Today's target is a four-helix bundle protein, and the binder is a nanobody.

The target's sequence: MKRDNPIKDKSFAFAVRVVRVYKFLISEKKEFVLSKQFLRSGTSVGAMVKEAEHAETKKDFIHKMAIAQKEINESMYWLELLMETDYLTQDEFESLSMDALEIMKLLTSIIKSTKANINH
The starting nanobody, numbered straight along the chain: QVKLEESGGGSVQTGGSLRLTCAASGRTDDISRMGWFRQAPGKEREFVSGISWVSGKTGYADSVKGRFTISRDNAKNTVDLQMNSLKPEDTAIYYCAAMTMYMRGGGPIVEFYWGQGTQVTVSS

Co-folded model of the target and the binder:
């Protein structure tokens, strides 16, 4: 149900945070390259989750959720790189990575559950 | 697969010291970071300290800066947290954490691993 869709809610909340981090990086840190990569991957997670709502088949749904999974993993890569290069603090990295971890767990559970339904 | 085993927790009076150790075993080649989190009763798990395997950069939550020191031993795959000047507010379950990162066909793969937790109690 709409009230009980945590992946949709959490992936959108993450996207909002990603946009705020992007604005901070371009305005305060003058970082214009890695920040765009992070923006793209971080906002794509929620976009793909939303697109999966209209999947025509269970296979299509799994494919779209797997793309979201790829995007959250890529977002973690950019986050670590931004922290290692001093564009984000350790605290900022850890806060964002905890949000990303929750999304990773939800996506894995959803994909696993949907695959079980296809096979039987 | 990375296994994390914590040790060194216990009870201590305010102003005391403890040293936590976390040993990593298994597929440790992909570890990019290790660190410590803590969870007090009724609170969310919070970051305490971390250390990068790539750069050796250390980070600390504001609440522990100047009192806690994180270090690593590359030969043993261990991370230590020296906790000095302990306060009752430091009472929590302390969790070792490791983040692995490696590249596979479609891009990076990130995984998080957690220890079982060790109790630290600081009495007044």
């Amino acid at each position: 149900m709409k009230r009980d869709n945590p992946i949709k809610d959490k992936s959108f909340a993450f996207a909002v945070r990603v946009v705020r981090v992007y604005k901070f990086l371009i305005s305060e840190k003058k970082e214009f390259v890695l920040s765009k990569q992070f923006l793209r991957s971080g906002t794509s997670v929620g976009a793909m989750v939303k697109e999966a709502e209209h999947a025509e088949t269970k296979k299509d749904f799994i494919h779209k959720m797997a793309i979201a999974q790829k995007e959250i993993n890529e977002s973690m890569y950019w986050l670590e790189l931004l922290m290692e290069t001093d564009y984000l603090t350790q605290d900022e990295f850890e806060s964002l990575s905890m949000d990303a971890l929750e999304i990773m767990k939800l996506l894995t559970s959803i994909i696993k559950s949907t695959k079980a339904n296809i096979n039987h | 697969q990375v296994k994390l085993e914590e040790s060194g927790g216990g009870s201590v009076q305010t102003g005391g010291s403890l040293r936590l150790t976390c040993a990593a075993s298994g597929r440790t080649d992909d570890i990019s970071r290790m660190g410590w989190f803590r969870q007090a009763p009724g609170k969310e798990r919070e970051f305490v300290s971390g250390i990068s395997w790539v750069s050796g950069k250390t980070g600390y939550a504001d609440s522990v800066k100047g009192r806690f020191t994180i270090s690593r031993d590359n030969a043993k795959n261990t991370v230590d947290l020296q906790m000095n000047s302990l306060k009752p507010e430091d009472t929590a379950i302390y969790y070792c954490a490791a983040m692995t990162m490696y590249m596979r066909g479609g891009g990076p793969i990130v995984e998080f691993y957690w220890g079982q937790g060790t109790q630290v109690t600081v009495s007044s």

Everything I'll say about structure or binding was computed, not measured: likely, but unverified.

Trial 1 was K57R. The binder's K57, in CDR2, used its side chain to hydrogen-bond to the backbone of the target's M83 and E84, and formed a salt bridge with D86. Were the binder to take on K57R, the predicted result would be no real change in binding. R57 kept the salt bridge but lost the backbone hydrogen bonds, and R33 in CDR1 no longer packed against E80. Both side chains are positive, which probably suited D86 either way. The mutation was not carried forward.

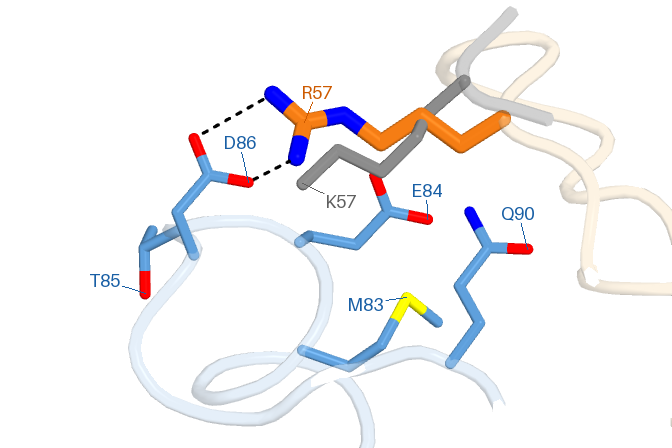
Trial 1, K57R, near target residues M83, E84, T85, D86 and Q90; old side chain gray, new one orange, target blue. Each close-up shows one of several predicted models, with close polar atoms joined by dashes; only those that persist from model to model count as bonds in the text.

Trial 2 paired two CDR2 mutations, S55R and K57A. The binder's S55 hydrogen-bonded to the target's E84; K57 had the contacts I just described. Re: S55R with K57A on this binder, the prediction was that it binds the target more loosely. R55 reached the backbone of M83 and E84, packed on E84, and made salt bridges with E84 and D86. A57 had only a marginal contact with Q90. Alanine has no charge to offer D86, and the new arginine apparently didn't make up the difference, though the pair can't be separated. The working design stayed as it was.

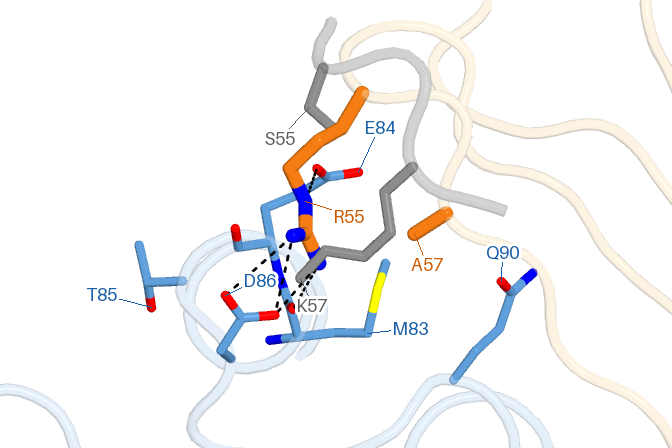
Trial 2, S55R and K57A, near target residues M83, E84, T85, D86 and Q90.

Trial 3 was S52R. S52, also in CDR2, hydrogen-bonded to the target's E84. I'd call S52R a loser for binding the target, and by a wide margin, as predicted. The model could no longer place the binder reliably, so there are no new contacts to read. A positive charge should have suited E84, so the likelier trouble is size: arginine is far bulkier than serine. S52 stayed.

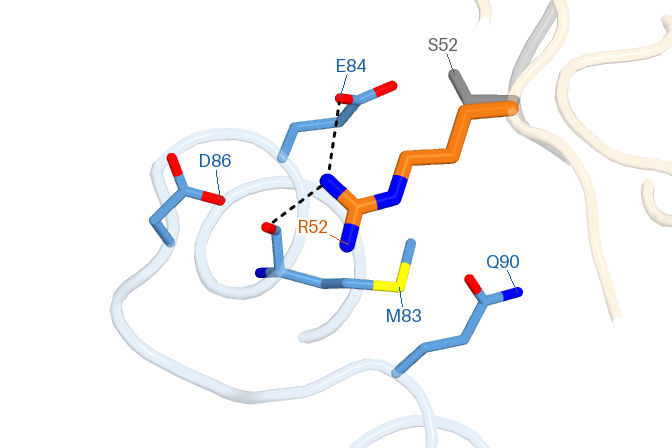
Trial 3, S52R, near target residues M83, E84, D86 and Q90.

Trial 4 combined T58H in CDR2 with F112Y in CDR3. T58 had no steady contact with the target, while F112 packed on the target's M76 and L101. Were the binder to take on T58H and F112Y, the predicted result would be an improvement in binding. Y112 packed on M76, L101 and also M98; H58 only grazed Q90. Nearby, K57 gained packing on E84 but lost its hydrogen bond to that residue's backbone. The wider contact of Y112 may have helped, but the two mutations were never tested apart. Both entered the working design.

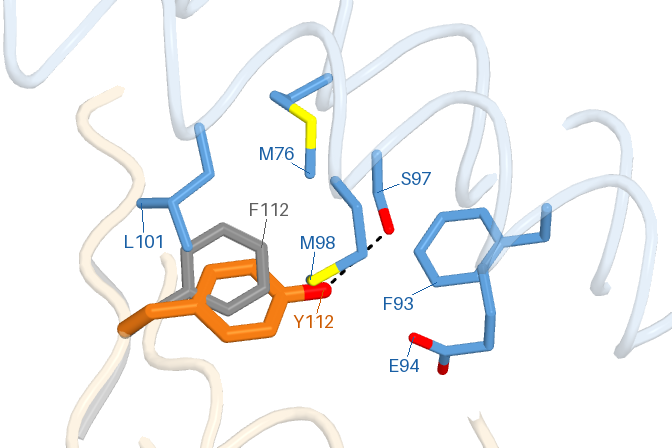
Trial 4, the F112Y part, near target residues M76, F93, E94, S97, M98 and L101.

Trial 5 put S52T together with P108L. S52 still hydrogen-bonded to E84, and P108, in CDR3, packed on the target's E74 and Y77. Re: S52T with P108L on this binder, the prediction was that it binds the target far more loosely. The model lost its hold on the binding pose. Threonine keeps serine's hydroxyl and leucine is as greasy as proline, so polarity alone explains little, and the pair doesn't say which change did the harm. Neither was kept.

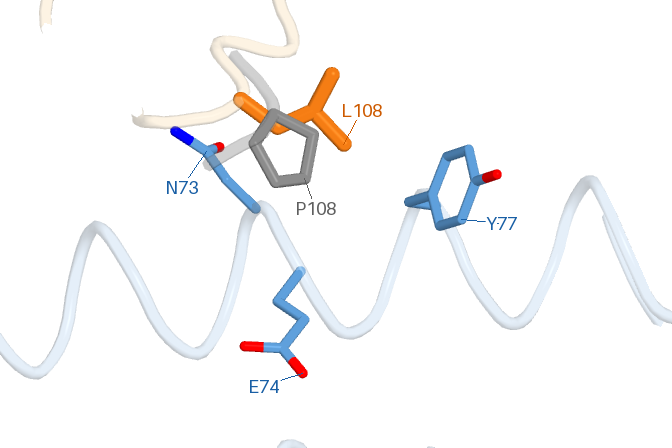
Trial 5, the P108L part, near target residues N73, E74 and Y77.

Trial 6 joined R33E, in CDR1, with Y112T. R33 packed on the target's M83 and F93, hydrogen-bonded to Q90, and made a salt bridge with E94. Y112 packed on M76, M98 and L101. I'd call R33E with Y112T a loser for binding the target, predicted to be much worse. No dependable pose came back. Glutamate would bring a negative charge toward the negative E94, and threonine has no ring to pack with, so either could plausibly have hurt. The working design kept R33 and Y112.

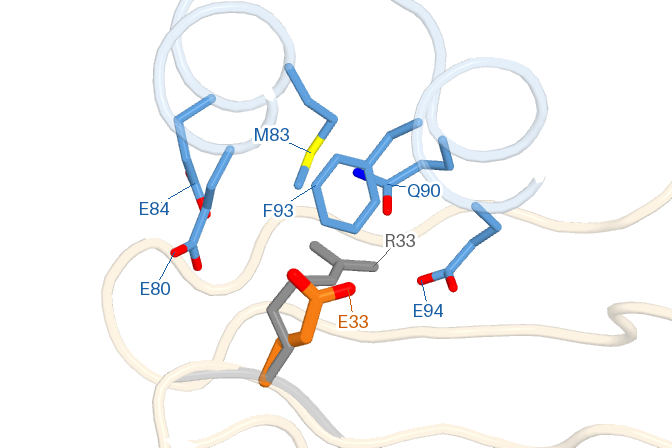
Trial 6, the R33E part, laid onto the earlier design's pose, near target residues E80, M83, E84, Q90, F93 and E94.

Trial 7 was Y112I, alone. Y112 was still packing on M76, M98 and L101. Were the binder to take on Y112I, the predicted result would be a loss of binding. I112 kept only L101. Isoleucine is greasy, but it is smaller than tyrosine and has no ring, which probably left it unable to cover the same patch. Y112 stayed.

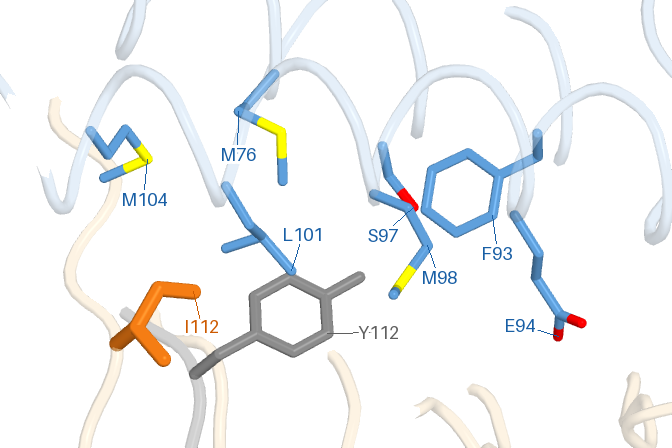
Trial 7, Y112I, near target residues M76, F93, E94, S97, M98, L101 and M104.

Trial 8 paired R33A with H58F. R33 had its packing on M83 and F93, its hydrogen bond to Q90 and its salt bridge with E94; H58 had only a faint contact with Q90. Re: R33A with H58F on this binder, the prediction was that it binds the target far more loosely. Again the model gave no trustworthy pose. Alanine is too small and too plain to replace what R33 did, which is a likely part of the loss, but F58 can't be cleared. Neither was carried forward.

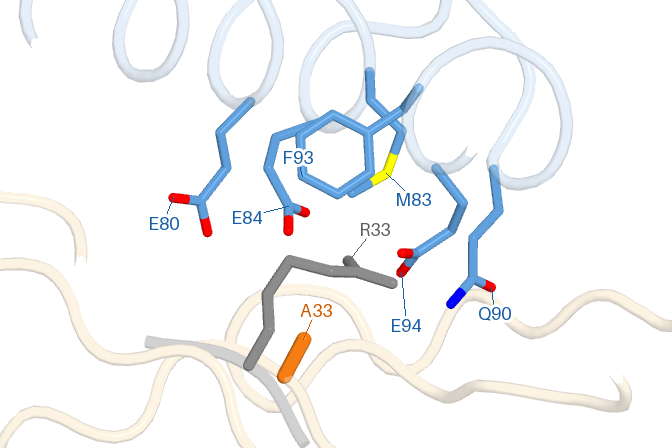
Trial 8, the R33A part, near target residues E80, M83, E84, Q90, F93 and E94.

Trial 9 was I109Y, in CDR3. I109 brushed against the target's N73 and did little else. I'd call I109Y neutral for binding the target, as predicted. Y109 also just brushed N73. A side chain with so little contact probably had little to lose or gain. I109 was retained.

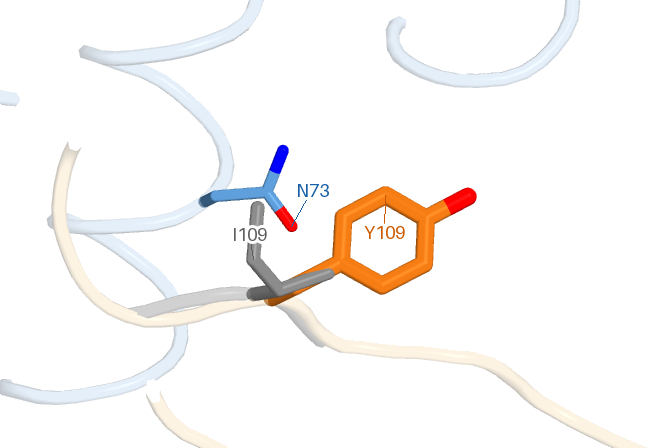
Trial 9, I109Y, near target residue N73.

Trial 10 took two CDR3 positions, R104E and G107S. Neither R104 nor G107 had a steady contact with the target. Were the binder to take on R104E and G107S, the predicted result would be a loss of binding. E104 still touched nothing steadily, S107 made a weak contact with K70, and Y112 stopped packing on M98. That lost packing may be part of the cost, but the contacts don't show which mutation caused it. The working design was unchanged.

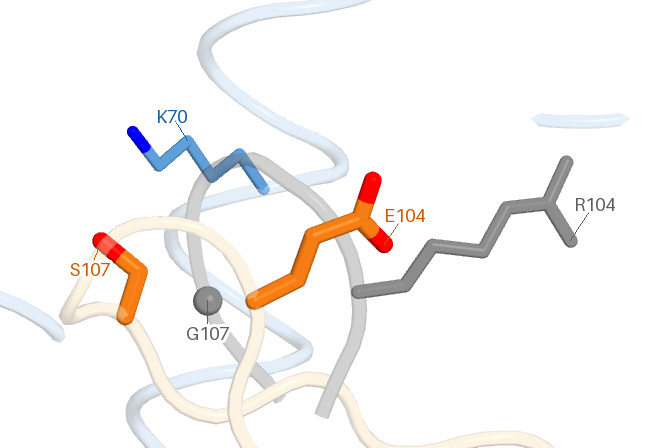
Trial 10, R104E and G107S, near target residue K70.

Trial 11 combined G59Q, in CDR2, with Y112F. G59 made slight contact with Q90, and Y112 packed on M76, M98 and L101. Re: G59Q with Y112F on this binder, the prediction was that it binds the target far more loosely. The pose was no longer reliable. The starting design already carried F112 and was placed well enough, so I'd suspect the bulkier Q59, but only suspect it. G59 and Y112 stayed.

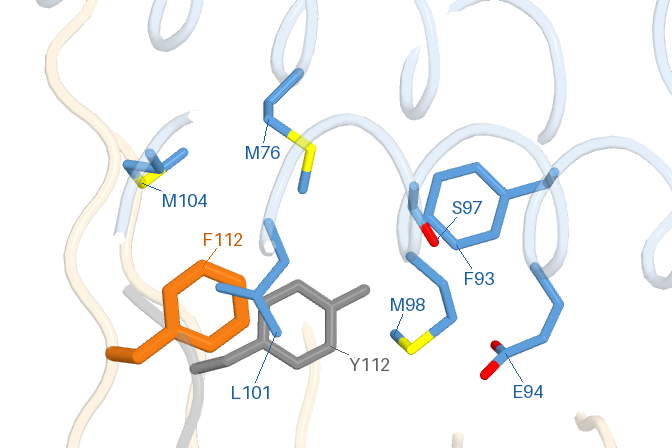
Trial 11, the Y112F part, near target residues M76, F93, E94, S97, M98, L101 and M104.

Trial 12 brought two leucines into CDR3, M101L and V110L. M101 packed on the target's Y77 and E80. V110 packed on M76, and its backbone hydrogen-bonded to N73. I'd call M101L with V110L a loser for binding the target, predicted to be much worse. L101 kept Y77 but lost E80. L110 kept its old contacts and added Y77, while Y112 lost M98. All these side chains are greasy, so fit probably mattered more than polarity, and the two can't be told apart. Neither was kept.

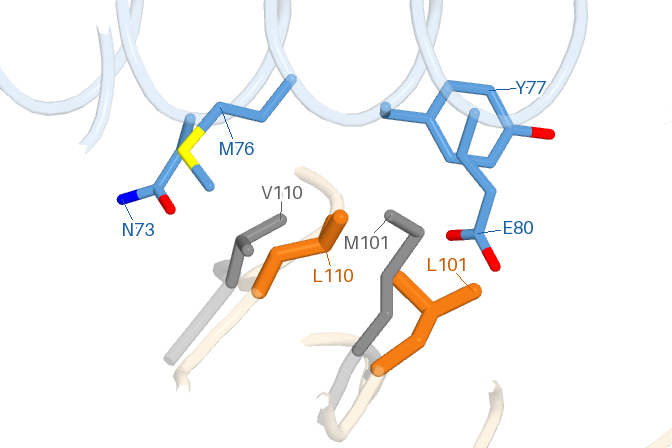
Trial 12, M101L and V110L, near target residues N73, M76, Y77 and E80.

Trial 13 paired M99R with R104D, both in CDR3. M99 packed on the target's E80 and F93; R104 still had no steady contact. Were the binder to take on M99R and R104D, the predicted result would be a large improvement in binding. R99 kept the packing on E80 and F93, and added a salt bridge with E80 and hydrogen bonds to S97 and to the backbone of M76. D104 touched nothing steadily, and K57 gained packing on M83. A positive charge meeting E80 is the likeliest reason, though R104D came along untested on its own. Both joined the working design.

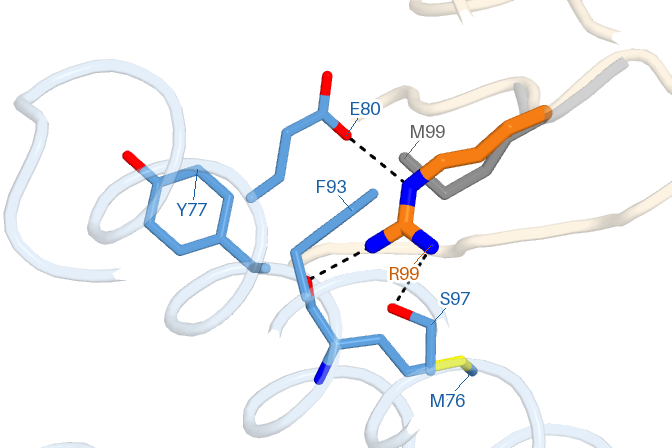
Trial 13, the M99R part, near target residues M76, Y77, E80, F93 and S97.

Trial 14 was R33H. By now R33 packed on E80, M83 and F93, hydrogen-bonded to Q90, and held its salt bridge with E94. Re: R33H on this binder, the prediction was that it binds the target more tightly. H33 itself kept only F93. Around it, F47 gained packing on Q90 and D91, and the backbone of K57 hydrogen-bonded to Q90. K57 lost its packing on M83, and D62 no longer sat near the like-charged D91. Histidine's ring suits F93, but the contacts don't fully explain why giving up a salt bridge paid off. R33H was carried forward.

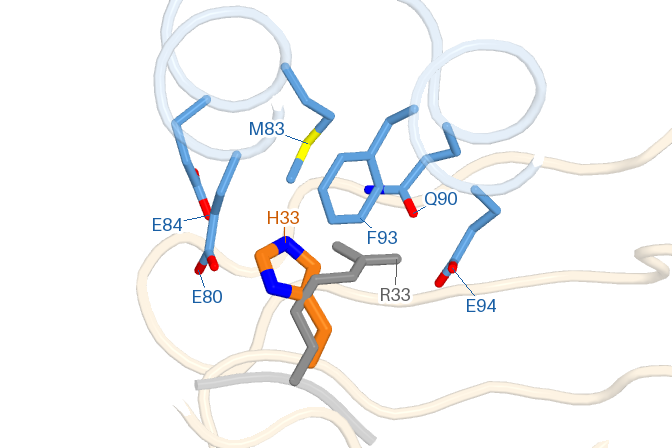
Trial 14, R33H, near target residues E80, M83, E84, Q90, F93 and E94.

Trial 15 was S55L. S55 still hydrogen-bonded to the target's E84. I'd call S55L a loser for binding the target, as predicted. L55 had only a glancing contact with E84. Leucine's side chain can't hydrogen-bond, which probably made it a poor partner for a charged residue. S55 stayed.

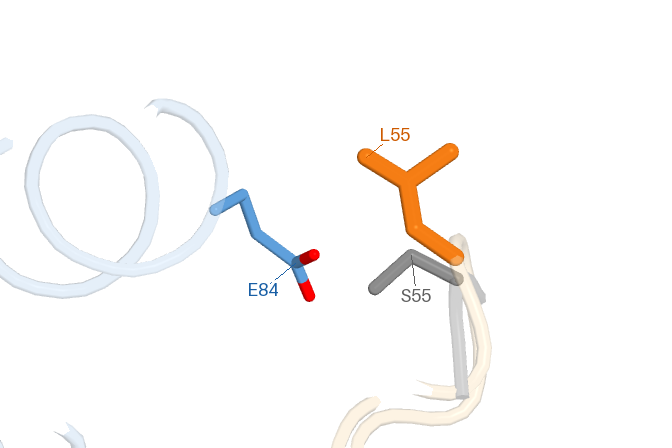
Trial 15, S55L, near target residue E84.

So the best design overall was the one from trial 14, carrying R33H, T58H, M99R, R104D and F112Y. It was predicted to bind far better than the start, with a confidently modelled interface.

Its sequence: QVKLEESGGGSVQTGGSLRLTCAASGRTDDISHMGWFRQAPGKEREFVSGISWVSGKHGYADSVKGRFTISRDNAKNTVDLQMNSLKPEDTAIYYCAARTMYMDGGGPIVEYYWGQGTQVTVSS

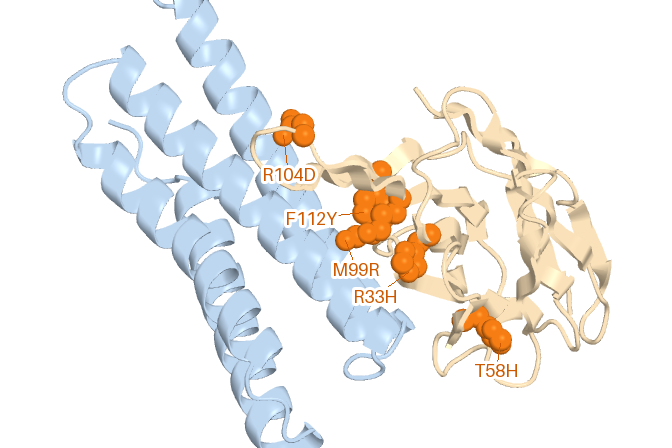
The whole final complex, target pale blue and binder pale orange, with the side chains that differ from the start as orange spheres.

What does this target want from a binder? It shows acidic residues beside greasy ones, and the predictions favor matching both. In CDR3, they favor a positive, long side chain at 99, where arginine can meet E80 and still pack on F93. In CDR2, they favor a positive residue at 57 for D86, with lysine and arginine about equal, and small serines at 52 and 55 for E84. Arginine at 52 and leucine at 55 each did worse alone.

At 112, they favor a large aromatic, tyrosine for choice, over M76, M98 and L101; isoleucine alone fell short. Position 33 was best as histidine, with arginine workable, while glutamate and alanine both failed in mixed company. M101, V110 and P108 look worth keeping, though leucine was only tried there alongside other changes. Position 109 seems forgiving.

What to avoid, then, is bulk at 52, a purely greasy side chain at 55, and the loss of the ring at 112. And be wary of a negative charge at 33, facing E94, though that one was never tested by itself.